# Designing a minibinder for an actinomycete Rv0428c-like protein

The target was the histone acetyltransferase Rv0428c-like SH3 domain-containing protein from Actinomycetes.

Target sequence: MAADARTGGPYAREAGPGDSGVRVTLRYRLPDGRATDVLGVLESWADGSVVVRRRDDTCVTVDEPTVLAVRRIPPPPVRR

Starting binder sequence: NEEEEEKIEEFAEDFVEIIRHTVEWGEAPDLVEEDVNGIAWELRIEILPGGIVRVILIKKKDGKKWEFTVPEKNIEELEEKFEEVLRQ

Here is the predicted structure of the unmutated complex.
């Protein structure tokens, strides 16, 4: 049972299906081949899809095979 | 208005976090896109030698851009600058 999305690059997956509620930066590949990042809370990771909820309550749904890296980040700082 | 200002502050913080993670990863994304108060923005990040990062914010509607080059240790200083840019 190998995690093929963890290809041994410097940015291994720091989060997975059991980590709903964790704040992450998700790097994934767009259809044109370019890499982009989305930052938010991991909403779900199931059925070949990863859903990240952003601060404005919008969600980005990403196909798992396009995921390049996932990094856990701390909660937003207390602003005041 | 206050809601729009709060969104600007929130996205400025997120851009700083994305830049920090770019530096930690050692490899920049090709682009990052966000819609801030209905205005589409593109963030580009370039990791430069000597612990320096170059950041470009592009207002996609008209292509106007703002550039900043700072040491990696000073990335948090960009938050207020990004807030000013995102008000444009």

All structures and binding outcomes described here came from computation, and none was measured in an experiment.

## The binder's first helix

With E10K and G26D applied, predicted binding to the target was maintained, and the starting design was kept. Binder residue 10 lay against target Arg55 and hydrogen-bonded to it through the backbone as either glutamate or lysine, which may explain why the charge reversal was tolerated. Loop position 26 made no lasting contact in either form.

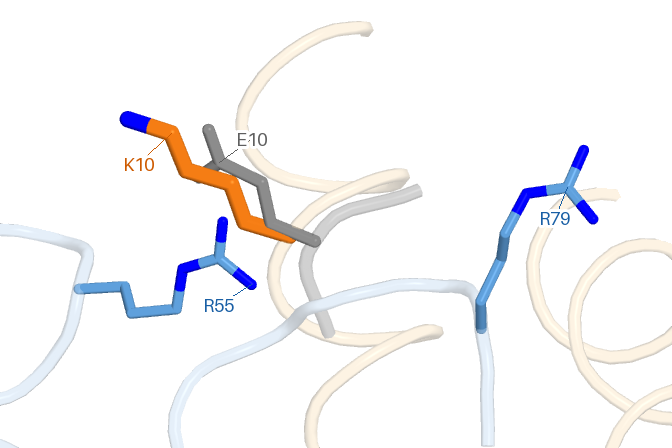
E10K near target Arg55 and Arg79, with the old side chain in gray, the new one in orange and target residues in blue. Throughout, dashed lines are the polar contacts of just the one model drawn; the discussion ignores those that don't recur across predictions.

According to the prediction, the F11Y and H21N variant bound better than the starting design, and it became the best design so far. Binder His21 had rested on target Ile73, whereas Asn21 sat against Thr25 and hydrogen-bonded to it and to Arg71. Binder Glu17 also gained a salt bridge to Arg71 and contact with Ile73. Since the binder's Tyr11 only grazed target Arg55 and Asp56, the new polar network seemed the likelier cause, though the changes were not tested apart.

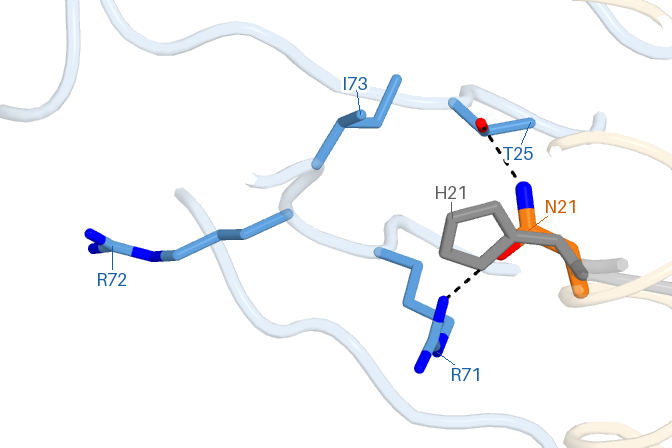
H21N beside target Thr25, Arg71, Arg72 and Ile73.

The I18F and T22A changes boosted computed affinity, and both were carried forward. Binder Ile18 had by then only skimmed target Asp37, while the broader phenylalanine spread across Thr25, Asp37, Val38 and Leu39. Position 22 brushed target Arg27 before and after, and binder Tyr11 settled against target Arg55. Better coverage of the target's strands was a plausible reason, but the smaller Ala22 may have contributed.

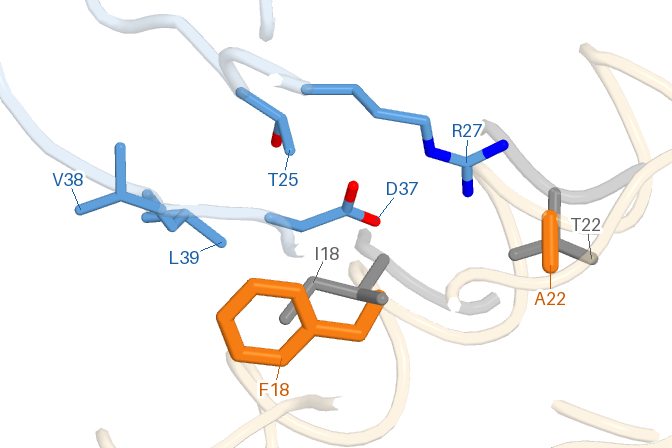
I18F and T22A with target Thr25, Arg27, Asp37, Val38 and Leu39.

With F18L and E27R applied, modelled binding was about the same, and neither was adopted. Binder Leu18 retained only target Leu39 from the ring's footprint, while binder Val32 came against target Asp37. In the loop, the new arginine traded Glu27's hydrogen bond to the target's Tyr11 for packing, but kept the backbone bond to the target's Arg27. Unless the changes offset each other, position 18 did not strictly need an aromatic ring.

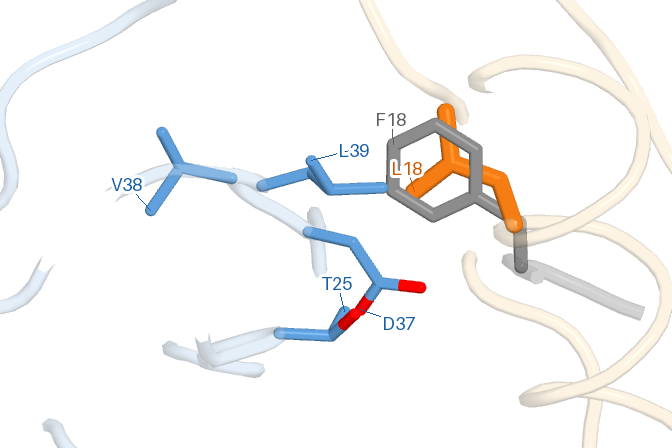
F18L facing target Thr25, Asp37, Val38 and Leu39.

## The loop and the binder's strands

The P29I and E33Q variant was predicted to bind worse than the best design so far and was dropped. Binder Ile29 kept proline's contacts with target Arg27, Thr36 and Asp37 and added Ala35, while position 33 stayed at the fringe of Arg54. However, binder Phe18, Trp25 and Asp30 lost touch with target Val38, Val70 and Arg34, respectively. The branched side chain may have nudged its neighbors out of place, although removing a negative charge near an arginine could also have mattered.

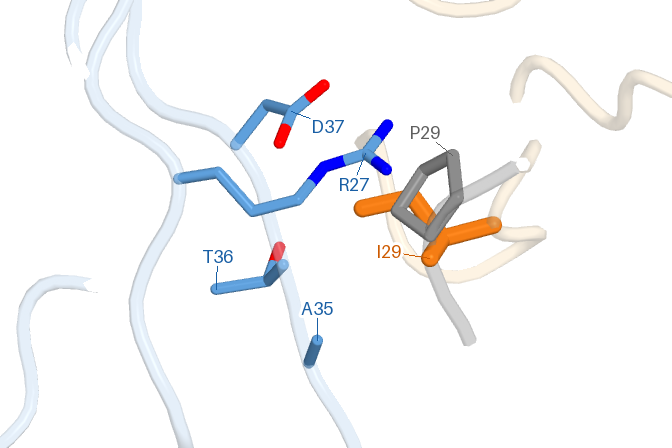
P29I among target Arg27, Ala35, Thr36 and Asp37.

The D30N and L31I changes spared predicted affinity but were not retained. Binder Asn30, like aspartate, leaned on target Arg34 and hydrogen-bonded to the backbone of Ala35 through both its side chain and main chain. Binder Ile31 preserved the backbone bonds to target Ala35 and Thr36 and added contact with Arg34. Such strand-like pairing could evidently accommodate conservative substitutions.

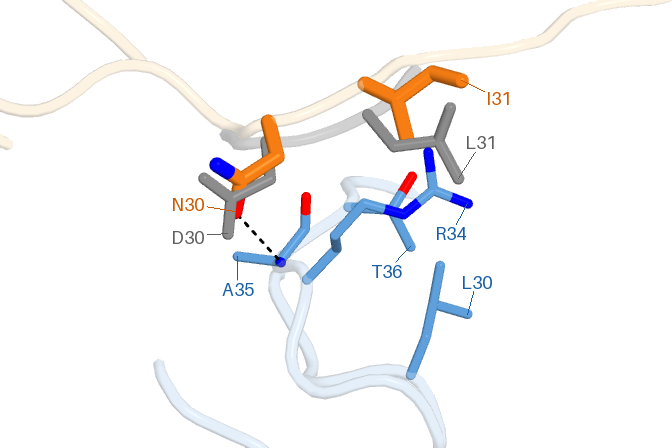
L31I and D30N alongside target Leu30, Arg34, Ala35 and Thr36.

With P29A and I47L applied, binding was predicted to be enhanced, and this became the best design so far. The contacts did not explain the gain. Binder Ala29 touched only target Thr36, Phe18 slipped off target Thr25 and Val38, and position 47 in the second strand remained away from the target. A more relaxed loop or better packing within the binder could have been responsible.

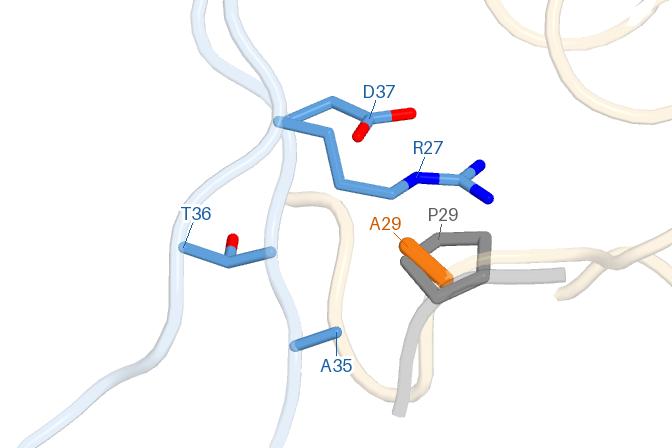
P29A near target Arg27, Ala35, Thr36 and Asp37.

According to the prediction, the A28P and E34P variant bound worse than the best design so far, so it was set aside. Binder position 28 only grazed target Arg27 with either residue. Proline at 34, however, removed the glutamate's salt bridge to target Arg54. It also placed a residue with no backbone NH in the binder's first strand, which may have distorted it.

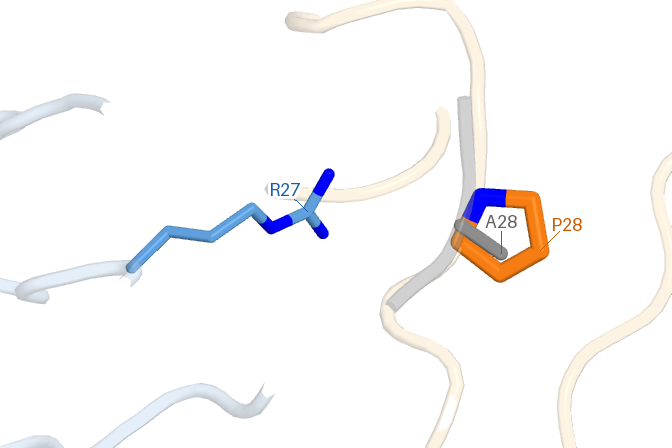
A28P next to target Arg27.

The I19V and A28P changes left computed affinity essentially unchanged, and neither was kept. Binder position 19 did not engage the target, and Pro28 again just brushed target Arg27. Because A28P was tolerated here, E34P became the more probable cause of the preceding loss.

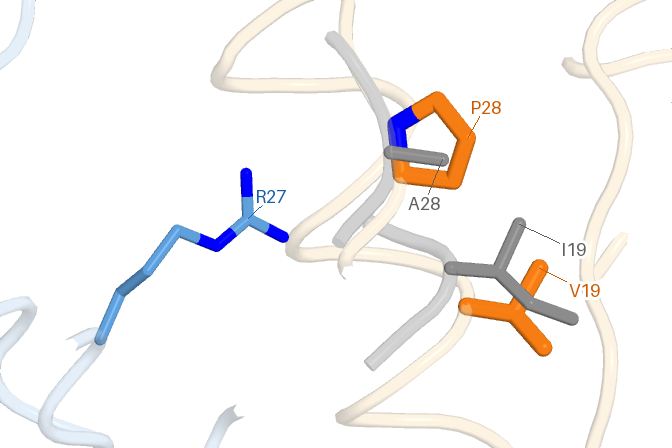
A28P and I19V, with target Arg27.

With G51N and I52R applied, predicted binding was maintained, and the best design so far stood. Both positions lay in the binder's third strand and made no persistent contact with the target before or after, consistent with their having little effect.

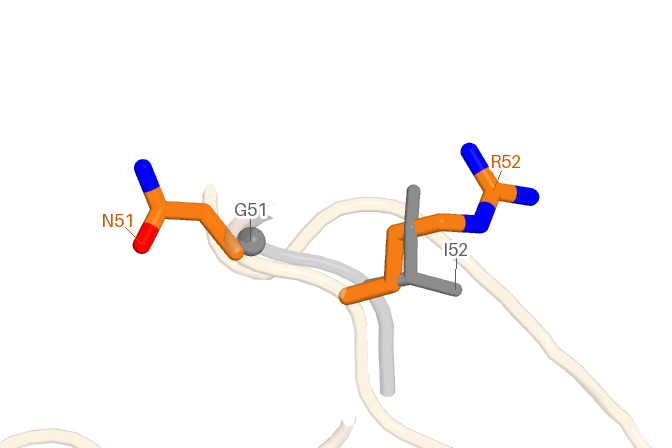
I52R and G51N, with no target residue close enough to be drawn.

The F15L and L31I variant was predicted to bind worse than the best design so far and was discarded. Binder Ile31 again kept its backbone bonds and met target Arg34. Binder Phe18 even regained target Val38, and binder Asp35 formed a salt bridge to Arg54. Since L31I had been tolerated earlier, suspicion fell on F15L. Helix position 15 did not contact the target, so its ring may have supported the binder's own fold.

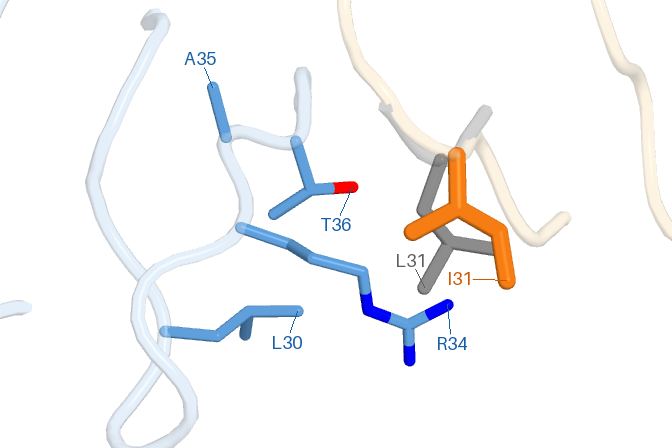
L31I beside target Leu30, Arg34, Ala35 and Thr36.

The E27I and L31Q changes compromised modelled affinity and were not carried forward. Binder Ile27 kept the backbone bond to target Arg27. Binder Gln31 lay against target Arg34 and hydrogen-bonded to it, but lost the main-chain pairing with Ala35 that both leucine and isoleucine had supported. That pairing may have been worth more than the new bond, though a hydrophobic residue at 27 could also have been unfavorable.

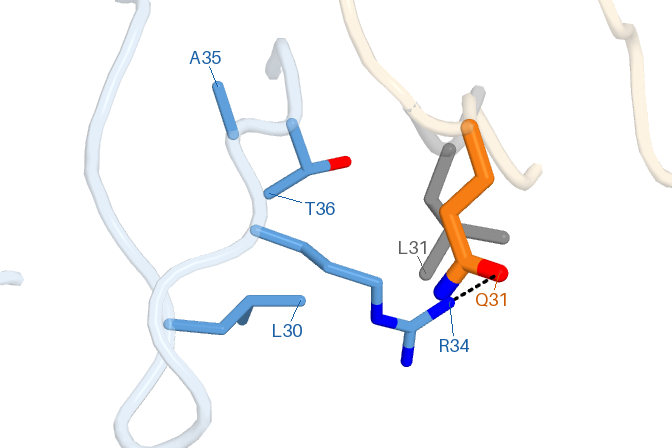
L31Q with target Leu30, Arg34, Ala35 and Thr36.

## Around target Arg54, Arg55 and the Ala35 backbone

With Y11S and E33F applied, predicted binding was greatly reduced, and the variant was rejected. The binder's Tyr11 had lain against target Arg55, which the short serine no longer reached. Binder Phe33 lost the glutamate's glancing contact with target Arg54, and neighboring Glu34 lost its salt bridge to that residue. Both arginines were thus less well held, and the cost could not be assigned to either change alone.

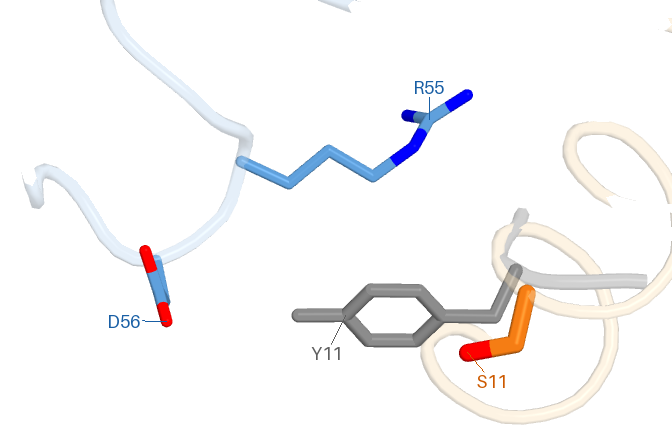
Y11S near target Arg55 and Asp56.

According to the prediction, the E9Q and D14Y variant bound far worse than the best design so far, and it was dropped. Binder position 9 was out of contact in both forms. Binder Tyr14 stayed against target Leu39 and hydrogen-bonded to its backbone, but gave up the aspartate's salt bridge to Arg55. Binder Glu10 and Tyr11 also lost their hold on Arg55, although Glu13 gained a salt bridge to it. The bulky, neutral ring probably disrupted the whole arrangement around this arginine.

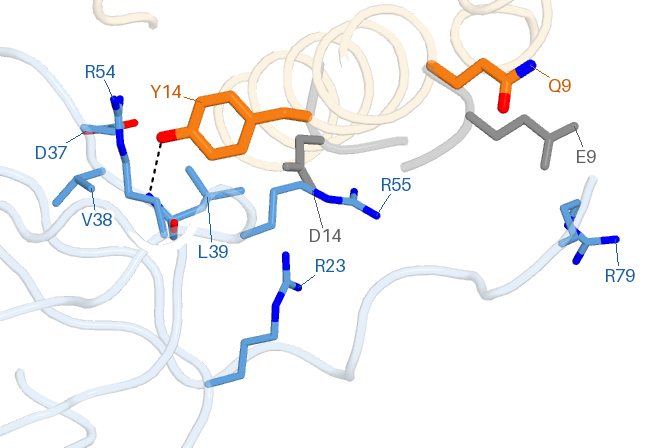
D14Y and E9Q with target Arg23, Leu39, Arg54, Arg55 and Arg79 among the residues drawn.

The A29G and E83R changes lowered expected affinity and were not adopted. Binder Gly29 lost alanine's contact with target Thr36 and only skimmed Arg27 and Ala35. New contacts nearby, including a backbone bond from binder Leu31 to target Asp37, did not compensate. Glycine may have loosened the loop. Position 83 in the second helix never touched the target, but its charge reversal might have acted indirectly.

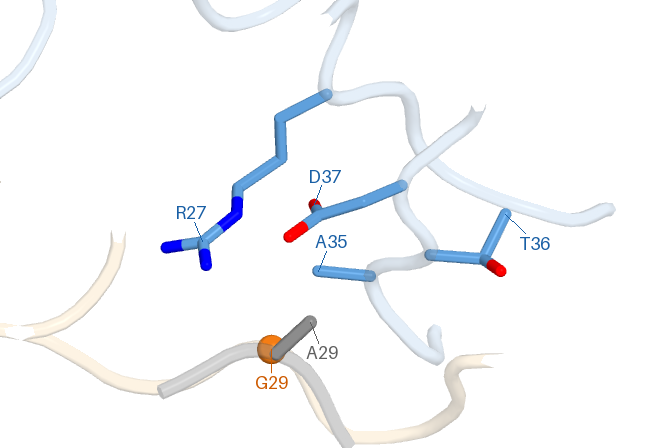
A29G among target Arg27, Ala35, Thr36 and Asp37.

With E2W and D14N applied, modelled binding was reduced, so the best design so far was kept. Binder position 2 remained clear of the target. Binder Asn14 still touched target Leu39 and gained a hydrogen bond to Arg23, but could not form the salt bridge to Arg55. Because asparagine is close to aspartate in size, this suggested that the charge itself mattered, with the tyrosine's bulk perhaps adding to the larger loss seen earlier.

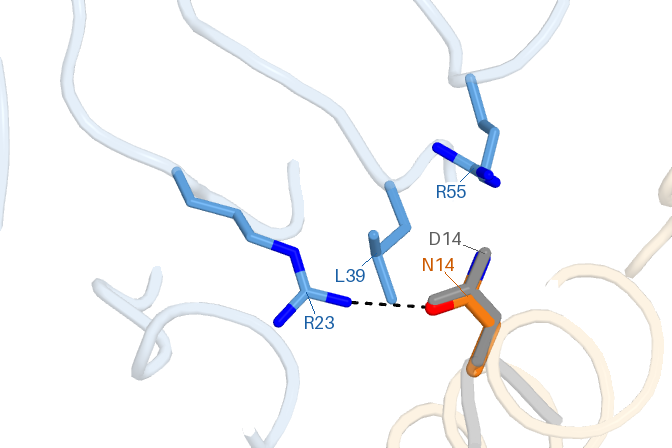
D14N facing target Arg23, Leu39 and Arg55.

The D30T and E34Y variant was predicted to bind far worse than the best design so far and was discarded. Binder Thr30 kept the main-chain pairing with target Ala35 but lost the side-chain bond that aspartate and asparagine had both made. Binder Tyr34 gave up the salt bridge to target Arg54 and merely brushed Leu39 and Arg55. Binder Asp35 picked up Arg54, apparently without making up for those losses.

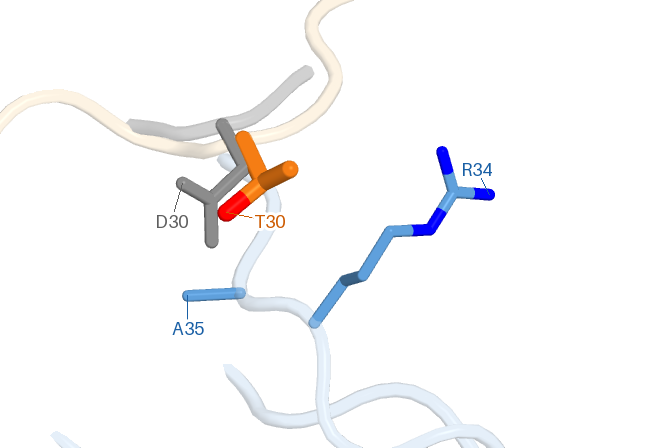
D30T beside target Arg34 and Ala35.

## The whole interface

The best design overall carried F11Y, I18F, H21N, T22A, P29A and I47L. It was predicted to bind far better than the starting design, with a confidently modelled interface.

Final binder sequence: NEEEEEKIEEYAEDFVEFIRNAVEWGEAADLVEEDVNGIAWELRIELLPGGIVRVILIKKKDGKKWEFTVPEKNIEELEEKFEEVLRQ

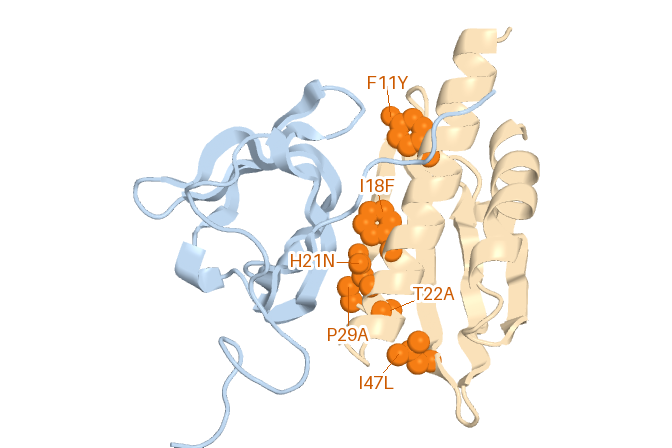
The final complex, with the target in pale blue, the binder in pale orange and the side chains that differ from the start as orange spheres.

The predictions favored a binder that met the target's arginines with well-placed acids: Asp14 at Arg55, Glu34 at Arg54 and Glu17 at Arg71. Binder Glu10 also paired with Arg55, though lysine had been tolerated there early on. Along the helix, the preferred design had an aromatic residue at 11 against target Arg55, phenylalanine or leucine at 18 over Leu39, and asparagine at 21 bonding to Thr25 and Arg71. Binder Trp25, never varied, covered the target's Tyr11, Thr25, Arg27 and Ala69 to Arg71.

Beyond the helix, the models favored alanine at binder position 29, aspartate or asparagine at 30, and leucine or isoleucine at 31, preserving the backbone pairing with target Ala35. They argued against removing the charge at 14 or 34, shrinking the aromatic residues at 11 or 15, and placing glycine or isoleucine at 29, threonine at 30 or glutamine at 31. Because every variant combined two changes, these preferences remained inferences, best supported where different substitutions agreed, as at 14 and 34.